The target is a thiamine-binding protein domain-containing protein from Bacteroidota, possibly just one domain of it.

Target sequence: MEKQVTAEMSFFPVQTGDYKSEINKAIEIIRGFNLEYKIGLLSTTVRGDQTLIFKMVYKVFSSMDEQCKFVLSVKYSNLPL

The binder is an antibody Fv, numbered sequentially along each chain.

Starting design: VH: EVQLLESGGGLVQPGGSLRLSCAASGFTFSRSDMSWVRQAPGKGLEWVSAISTSGSLTYYADSVKGRFTISRDNSKNTLYLQMNSLRAEDTAVYYCVKKDNVLGSDDPDDGESWGRGTTVTVSS VL: QSVLTQPPSVSEAPGQRVTIACSGSSSITGYYPVSWYQQLPGKAPTLLIYYNDRRPSGVSDRFSGSKSGTSASLAISGLQSEDEADYYCAARDDSTDSFVFGGGTKVTVL

Predicted structure:
């Protein structure tokens, strides 16, 4: 049984006039991992294998680091749904 | 009904170029990731390239990096593959693939679909 | 060369069950969800299984997928002549954002 983790991610681009474009890029990166996700008003929640969740979060940070300045806030949980 | 219609294949000499197109209909093209997959005669499937919904993220197999460029025009519902410096090993049927996002809460019914392919033959 | 290994062929009588294994290197398939594709003779591939064990709408429940560790498996129960096809597993590769297919398995109905 693979270990399941939930990540709640809030991506806040700063110092840009096109915040929606940068948020969309971050979402596009998340979509590429083929994990279940839900886009909420304040955050995006992603659930999947522990290894993939941490890889996905790293990829979002490292890829967006080349695009804009931002704050990325993440909560992780091992609770069952 | 989802339809994906590839075109632009043909016979070309090594070192030549071709541009493949995929005309899409029956779904919201701008909300779907797209990819190209090829199959050489008598061989298995090989992933070639993928592109995100906006076109801002592109991905390539090592075998085609630097020679192929994937792009999309969301206003024309069309996916492209520019193929340069073609080699004999690029000979294949090229499939346009609409990737599925059934895992997202905001697009629950959009399945994966494949076109019927267009043939590229690279021969001297 | 595929980093996902499948047997080149399997055969079984109608009504029986066949399984097709898909294994990767120890560092590649253990983490990503596996998909399976069916390619009927002369046709384009179609998605059969995604996310290890989920079926798209319209795919018979005779097809089932599973994954344990770095190995995935497709099972076809109640084998029928229309199941004669090539079957491919696929997964995201840990290398630079690549996607890979297995070498394919030809299923023959005896």
């Amino acid at each position: 049984m693979e270990k399941q983790v939930t990540a709640e991610m809030s991506f806040f681009p700063v110092q840009t006039g096109d915040y929606k474009s940068e948020i969309n890029k971050a979402i596009e990166i998340i979509r590429g991992f083929n994990l279940e996700y839900k886009i909420g008003l304040l955050s995006t929640t992603v659930r999947g294998d522990q290894t993939l969740i941490f890889k996905m979060v790293y990829k979002v940070f490292s890829s967006m680091d080349e695009q804009c300045k931002f704050v990325l806030s993440v909560k992780y949980s091992n609770l069952p749904l | 009904e989802v339809q994906l219609l590839e075109s632009g294949g043909g016979l070309v000499q090594p070192g030549g170029s071709l541009r493949l197109s995929c005309a899409a209909s029956g779904f919201t093209f701008s909300r779907s990731d797209m990819s190209w997959v090829r199959q050489a005669p008598g061989k298995g499937l090989e992933w070639v390239s993928a592109i995100s919904t906006s076109g801002s993220l592109t991905y390539y197999a090592d075998s085609v990096k630097g020679r192929f460029t994937i792009s999309r025009d969301n206003s024309k519902n069309t996916l492209y593959l520019q193929m340069n410096s073609l080699r004999a090993e690029d000979t294949a049927v090229y499939y346009c693939v609409k990737k599925d996002n059934v895992l997202g809460s905001d697009d629950p019914d959009d399945g994966e679909s494949w076109g019927r392919g267009t043939t590229v033959t690279v021969s001297s | 060369q595929s980093v996902l290994t499948q047997p080149p062929s399997v055969s079984e009588a109608p009504g029986q069950r066949v399984t097709i294994a898909c294994s990767g290197s120890s560092s590649i398939t253990g983490y990503y969800p596996v998909s399976w594709y069916q390619q009927l003779p002369g046709k384009a591939p179609t998605l059969l299984i995604y996310y290890n064990d989920r079926r798209p709408s319209g795919v018979s429940d005779r097809f089932s997928g599973s994954k344990s560790g770095t190995s995935a498996s497709l099972a076809i129960s109640g084998l029928q002549s229309e199941d004669e096809a090539d079957y491919y597993c696929a997964a995201r590769d840990d290398s630079t954002d690549s996607f890979v297919f297995g070498g394919g398995t030809k299923v023959t109905v005896l």

The site centres on the target's helix from Lys25 to Phe33 and the loop and strand that follow, with the helix bearing Leu52 and Lys55 alongside. All structures and effects here are model predictions, untested in the laboratory.

## Step 1: Heavy-chain Ser52

Heavy-chain Ser52, in CDR-H2, hydrogen-bonds to the target's Glu28. Is binding worse or better with tyrosine in its place?

Prediction: Much worse. No reliable bound structure emerges. A bulky ring probably cannot fit where the small hydroxyl meets the carboxylate.

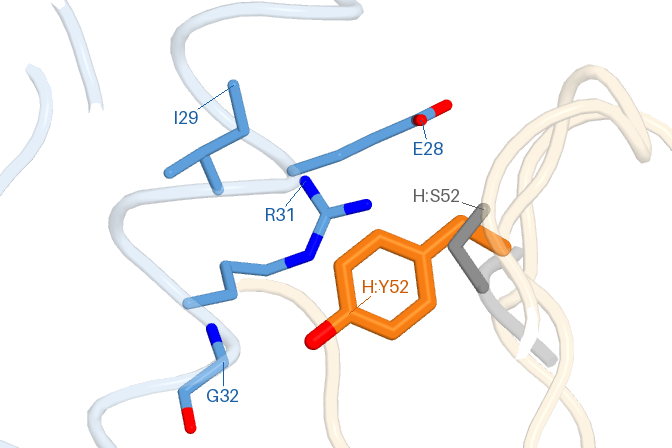
Tyrosine in place of heavy-chain Ser52 near target Glu28 and Arg31, with the old side chain gray, the new one orange and target residues blue. Dashes in these pictures mark polar contacts in a single prediction; the discussion ignores those that don't recur across predictions.

## Step 2: Light-chain Asp97

Light-chain Asp97, in CDR-L3, forms a salt bridge with target Lys59. Does glutamate in its place damage the interface?

Prediction: No, binding likely holds. Glu97 only grazes Lys59, suggesting that the bridge contributes little. The working design keeps aspartate.

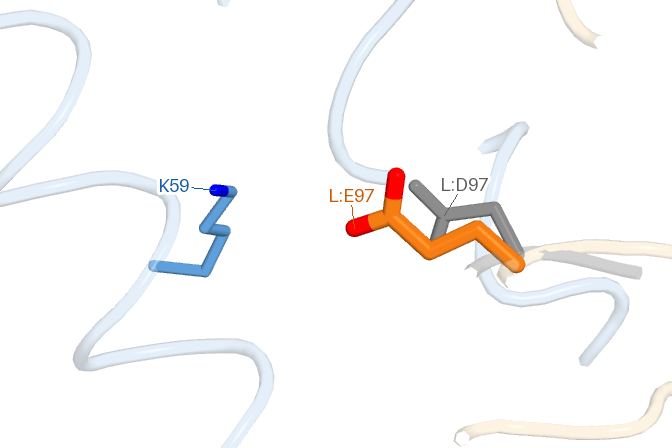
Glutamate in place of light-chain Asp97 near target Lys59, with the old binder laid onto the new pose.

## Step 3: Heavy-chain Ser54 and light-chain Gly30

Heavy-chain Ser54 hydrogen-bonds to target Glu28 through both backbone and side chain, while light-chain Gly30, in CDR-L1, brushes target Glu2. How would you describe the impact of glycine in place of Ser54 with asparagine in place of Gly30?

Prediction: Strongly negative, most likely. The binder's placement becomes uncertain. Losing the serine hydroxyl is a plausible cause, though the substitutions cannot be separated here.

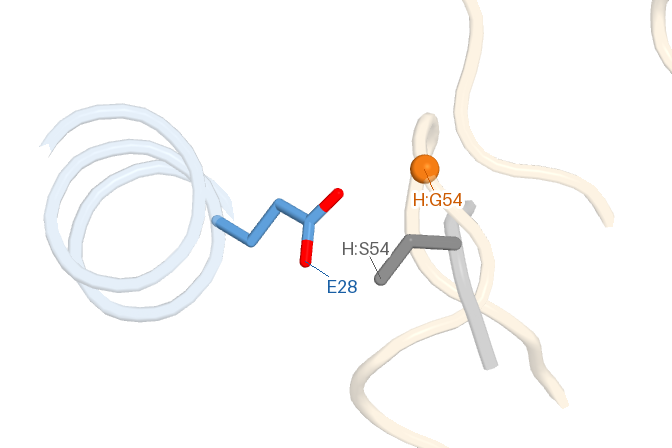
Glycine in place of heavy-chain Ser54 beside target Glu28.

## Step 4: Light-chain Gly30 and Tyr31

Next to light-chain Gly30, which hardly reaches target Glu2, Tyr31 rests against target Thr51 and Leu52. Is tyrosine in place of Gly30, with arginine in place of Tyr31, an upgrade?

Prediction: Yes, an upgrade, and both enter the working design. Tyr30 lies against target Met1 and Glu2 and hydrogen-bonds to their backbone. Arg31 keeps the old contacts, adding a salt bridge to target Asp49 and a hydrogen bond to Thr51. Light-chain Tyr51 also bonds to the backbone of target Leu35. Arginine's long stem and charged tip seem suited to this partly greasy, partly acidic patch, but either substitution could explain the gain.

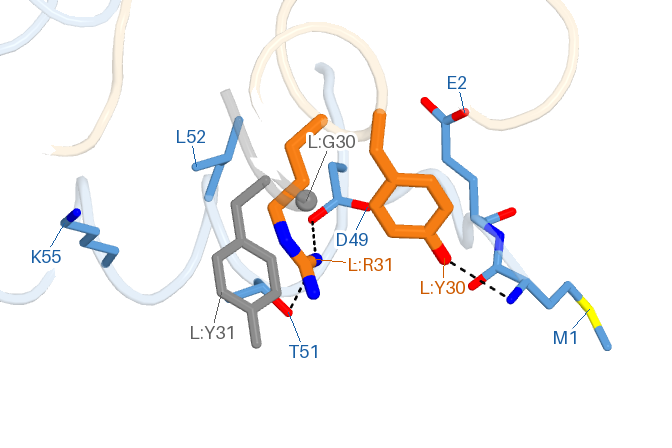
Tyrosine and arginine in place of light-chain Gly30 and Tyr31, near target Met1, Glu2, Asp49, Thr51 and Leu52.

## Step 5: Heavy-chain Leu57

Heavy-chain Leu57, in CDR-H2, nestles against target Glu28 and Ile29. Suppose methionine took its place. What would happen to binding?

Prediction: It would probably weaken. Met57 touches the same residues, and CDR-H3 even gains backbone hydrogen bonds to target Tyr37, so contacts do not explain the loss. Leucine's shape may simply fit better.

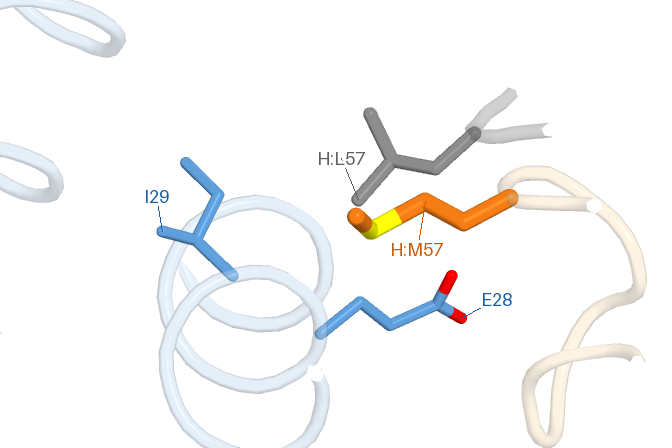
Methionine in place of heavy-chain Leu57 beside target Glu28 and Ile29.

## Step 6: Heavy-chain Ser54 and light-chain Tyr51

Heavy-chain Ser54 bonds to target Glu28. Light-chain Tyr51, in CDR-L2, covers target Leu35 and Glu36 and hydrogen-bonds to the Leu35 backbone. Is binding worse or better with threonine in place of Ser54 and arginine in place of Tyr51?

Prediction: Worse. Thr54 preserves the bonds to Glu28, but Arg51 touches only Glu36, and light-chain Arg31 loses its bond to target Thr51. The missing ring is a reasonable suspect, although threonine may share the blame.

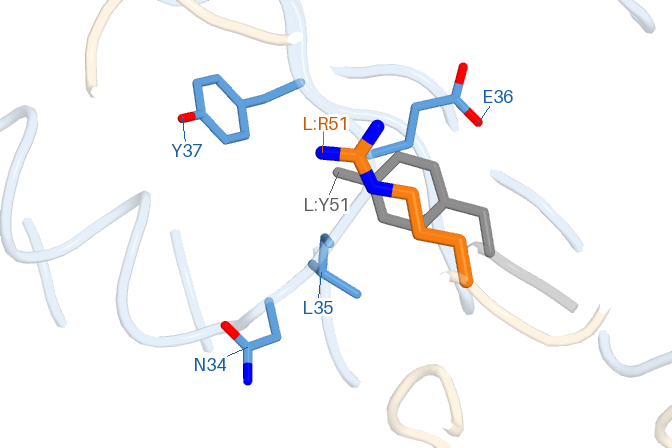
Arginine in place of light-chain Tyr51 near target Leu35 and Glu36.

## Step 7: Heavy-chain Leu57

Can you tell whether lysine in place of heavy-chain Leu57, which contacts target Glu28 and Ile29, damages the interface?

Prediction: Yes, binding likely suffers badly. No trustworthy pose is found. Despite the acid nearby, a charge is probably ill suited to lying against Ile29.

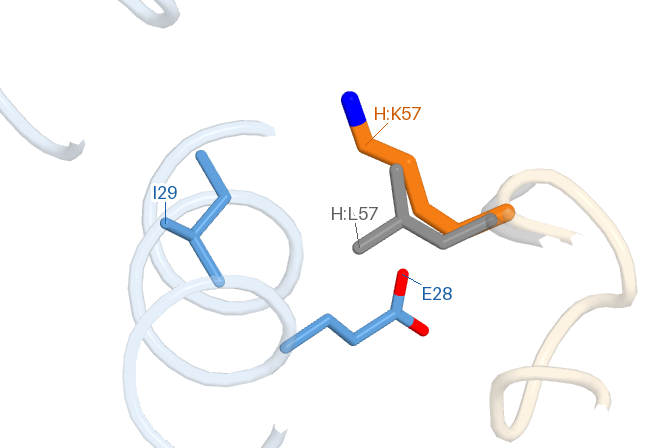
Lysine in place of heavy-chain Leu57, laid onto the earlier design's pose by target Glu28 and Ile29.

## Step 8: Heavy-chain Leu57

How would you describe the impact of alanine in place of the same heavy-chain leucine, against target Glu28 and Ile29?

Prediction: Negative, most likely. Ala57 makes no consistent contact with the target. Together with methionine and lysine, this suggests that size and shape matter as well as nonpolar character.

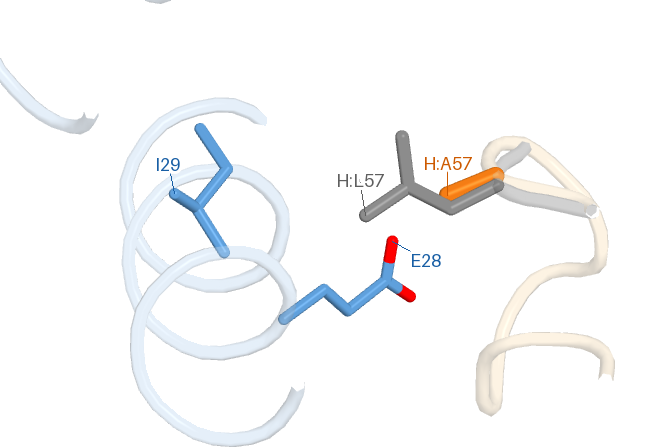
Alanine in place of heavy-chain Leu57 near target Glu28 and Ile29.

## Step 9: Light-chain Tyr32

Light-chain Tyr32, in CDR-L1, leans on target Leu52. Is glutamine in its place an upgrade?

Prediction: Yes, and it joins the working design. Gln32 still meets Leu52, light-chain Asp94 now does too, and light-chain Tyr51 gains a hydrogen bond to the backbone of target Glu36. The slimmer side chain may let neighbouring loops settle closer.

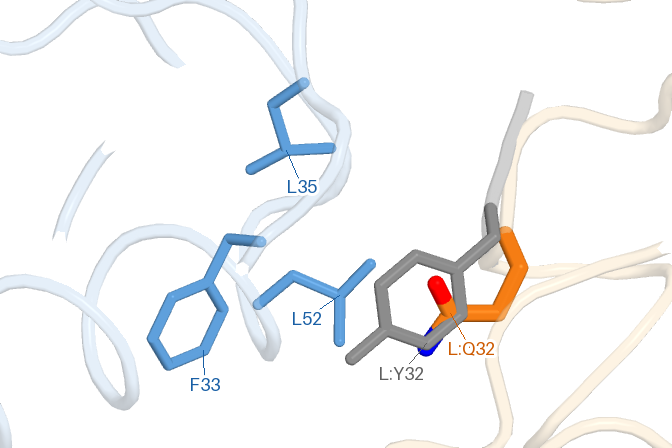
Glutamine in place of light-chain Tyr32 near target Phe33, Leu35 and Leu52.

## Step 10: Light-chain Pro33

Light-chain Pro33 sits against target Leu35. Suppose serine were introduced in its place. What would happen to binding?

Prediction: It would probably weaken. Ser33 leaves Leu35 and only skims target Asn34. Proline likely supplies both a nonpolar surface and stiffness to CDR-L1.

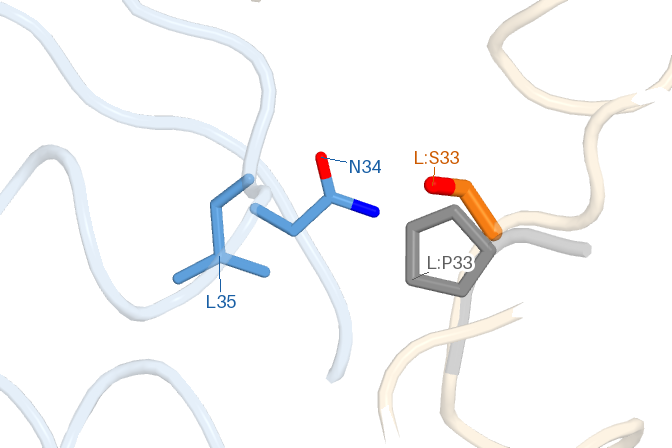
Serine in place of light-chain Pro33 near target Asn34 and Leu35.

## Step 11: Heavy-chain Ser56

Heavy-chain Ser56, in CDR-H2, hydrogen-bonds to target Glu28. Is binding worse or better with tyrosine in its place?

Prediction: Better, and the working design adopts it. Tyr56 gives up that bond but spreads across target Lys25, Ile29 and Gln67, while heavy-chain Thr53 switches from side chain to backbone in bonding to Glu28. The newly covered surface apparently outweighs the lost bond.

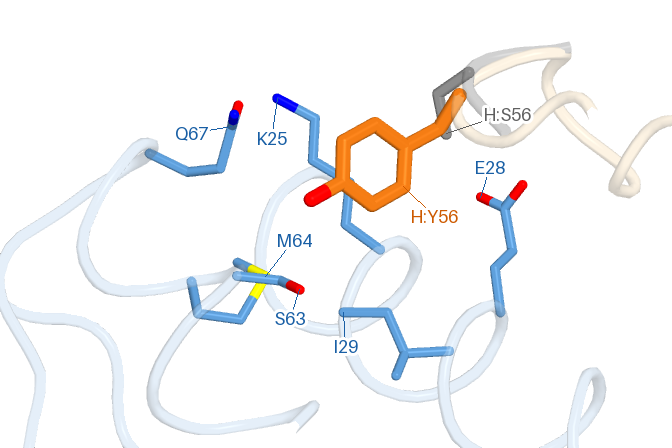
Tyrosine in place of heavy-chain Ser56 near target Lys25, Glu28, Ile29 and Gln67.

## Step 12: Heavy-chain Thr53 and Leu103

Heavy-chain Thr53 bonds to target Glu28 through its backbone. Heavy-chain Leu103, in CDR-H3, lies along target Asn34, Leu35 and Glu36 and pairs backbone to backbone with Tyr37. Does alanine in place of Thr53, with isoleucine in place of Leu103, damage the interface?

Prediction: No, binding likely holds. Ala53 has only glancing contact with target Glu28 and Arg31, and Ile103 retains just Asn34 and Glu36. The thinner contacts do not account for the even result. Neither substitution is kept.

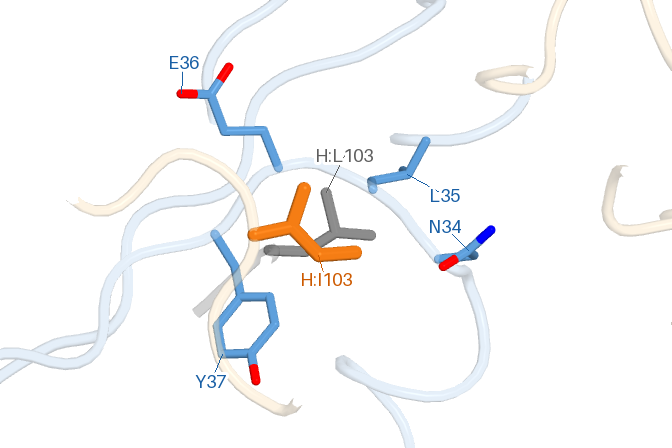
Isoleucine in place of heavy-chain Leu103 along target Asn34, Leu35, Glu36 and Tyr37.

## Step 13: Heavy-chain Ser54 and Gly55

Heavy-chain Ser54 bonds to target Glu28, which the adjacent Gly55 scarcely reaches. How would you describe the impact of methionine in place of Ser54 with arginine in place of Gly55?

Prediction: Severely negative, most likely. Met54 keeps the backbone bond but loses the hydroxyl's, and Arg55 forms no salt bridge. The missing hydroxyl, strain from replacing a loop glycine, or both could be responsible.

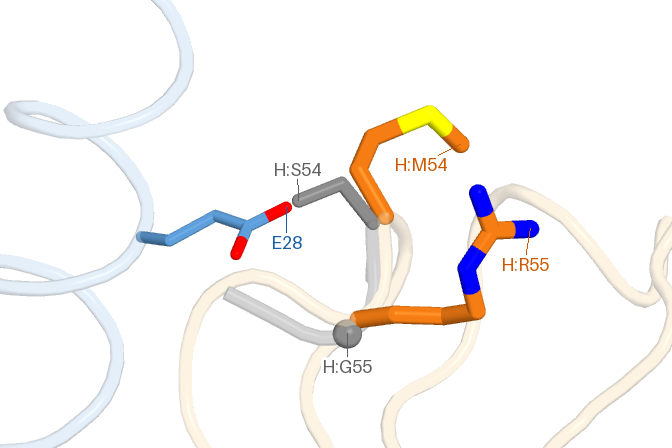
Methionine and arginine in place of heavy-chain Ser54 and Gly55 beside target Glu28.

## Step 14: Heavy-chain Thr53

Heavy-chain Thr53 holds target Glu28 by a backbone hydrogen bond. Is lysine in its place an upgrade?

Prediction: No, more of a sidegrade, so threonine stays. Lys53 rests on Glu28 and hydrogen-bonds to target Asn24 instead, while heavy-chain Leu103 slips off target Glu36. With alanine also tolerated, this position seems permissive.

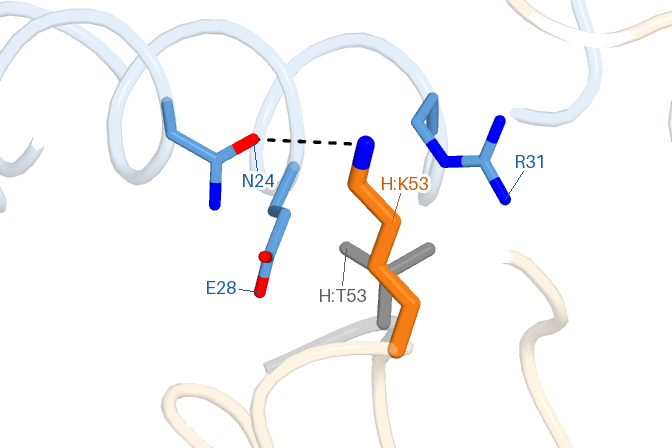
Lysine in place of heavy-chain Thr53 near target Asn24, Glu28 and Arg31.

## Step 15: Light-chain Tyr30

Light-chain Tyr30 lies against target Met1 and Glu2 and bonds to their backbone. Suppose asparagine took its place. What would happen to binding?

Prediction: Probably little change, and tyrosine remains. Asn30 makes only faint contact with Glu2; light-chain Arg31 loses its bond to target Thr51, and light-chain Asp94 closes on target Lys55. The ring looks dispensable, which points indirectly to Arg31 for the gain in step 4 and to Gly54 for the loss in step 3.

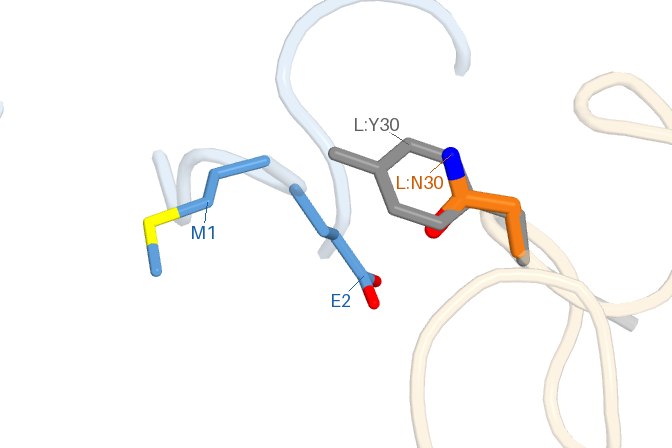
Asparagine in place of light-chain Tyr30 near target Met1 and Glu2.

## Step 16: Heavy-chain Ser54 and Leu57

Heavy-chain Ser54 bonds to target Glu28, and heavy-chain Leu57 contacts Glu28 and Ile29. Is binding worse or better with lysine in place of Ser54 and isoleucine in place of Leu57?

Prediction: Worse. Lys54 keeps the backbone bond but offers no salt bridge to replace the hydroxyl's bond. Ile57 makes leucine's contacts, yet heavy-chain Tyr56 leaves target Ile29 and Gln67, bonding to Ser21 and Glu28 instead. Either substitution might disturb the loop.

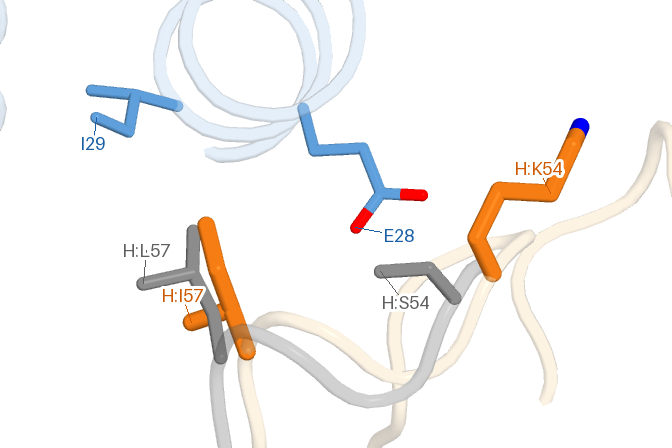
Lysine and isoleucine in place of heavy-chain Ser54 and Leu57 beside target Glu28 and Ile29.

## What the target wants

The best design is the one from step 11, carrying light-chain Tyr30, Arg31 and Gln32 and heavy-chain Tyr56. It is predicted to bind far better than the starting design, with a confidently modelled interface.

Final design: VH: EVQLLESGGGLVQPGGSLRLSCAASGFTFSRSDMSWVRQAPGKGLEWVSAISTSGYLTYYADSVKGRFTISRDNSKNTLYLQMNSLRAEDTAVYYCVKKDNVLGSDDPDDGESWGRGTTVTVSS VL: QSVLTQPPSVSEAPGQRVTIACSGSSSITYRQPVSWYQQLPGKAPTLLIYYNDRRPSGVSDRFSGSKSGTSASLAISGLQSEDEADYYCAARDDSTDSFVFGGGTKVTVL

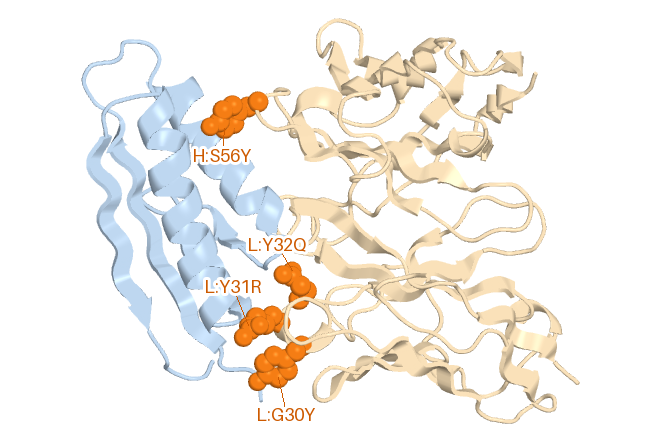
The final complex, with the target pale blue, the binder pale orange and side chains that differ from the start as orange spheres.

The predictions favor small hydroxyl side chains at heavy-chain 52 and 54 around target Glu28, although position 54 was only ever changed alongside another. Beside them, they favor tyrosine at 56 and leucine at 57 to cover target Ile29. On the light chain, they favor arginine at 31 facing target Asp49, glutamine over tyrosine at 32 against Leu52, and proline at 33 and probably tyrosine at 51 against Leu35.

Salt bridges from heavy-chain Asp33 to target Arg31, light-chain Arg54 to target Glu36 and light-chain Asp94 to target Lys55 appear in both the starting and final models, but were never varied. Heavy-chain 53 and 103 and light-chain 30 and 97 appear more forgiving.

The predictions argue against bulk at heavy-chain 52, charge or a short side chain at heavy-chain 57, and adding a positive residue merely because Glu28 is near.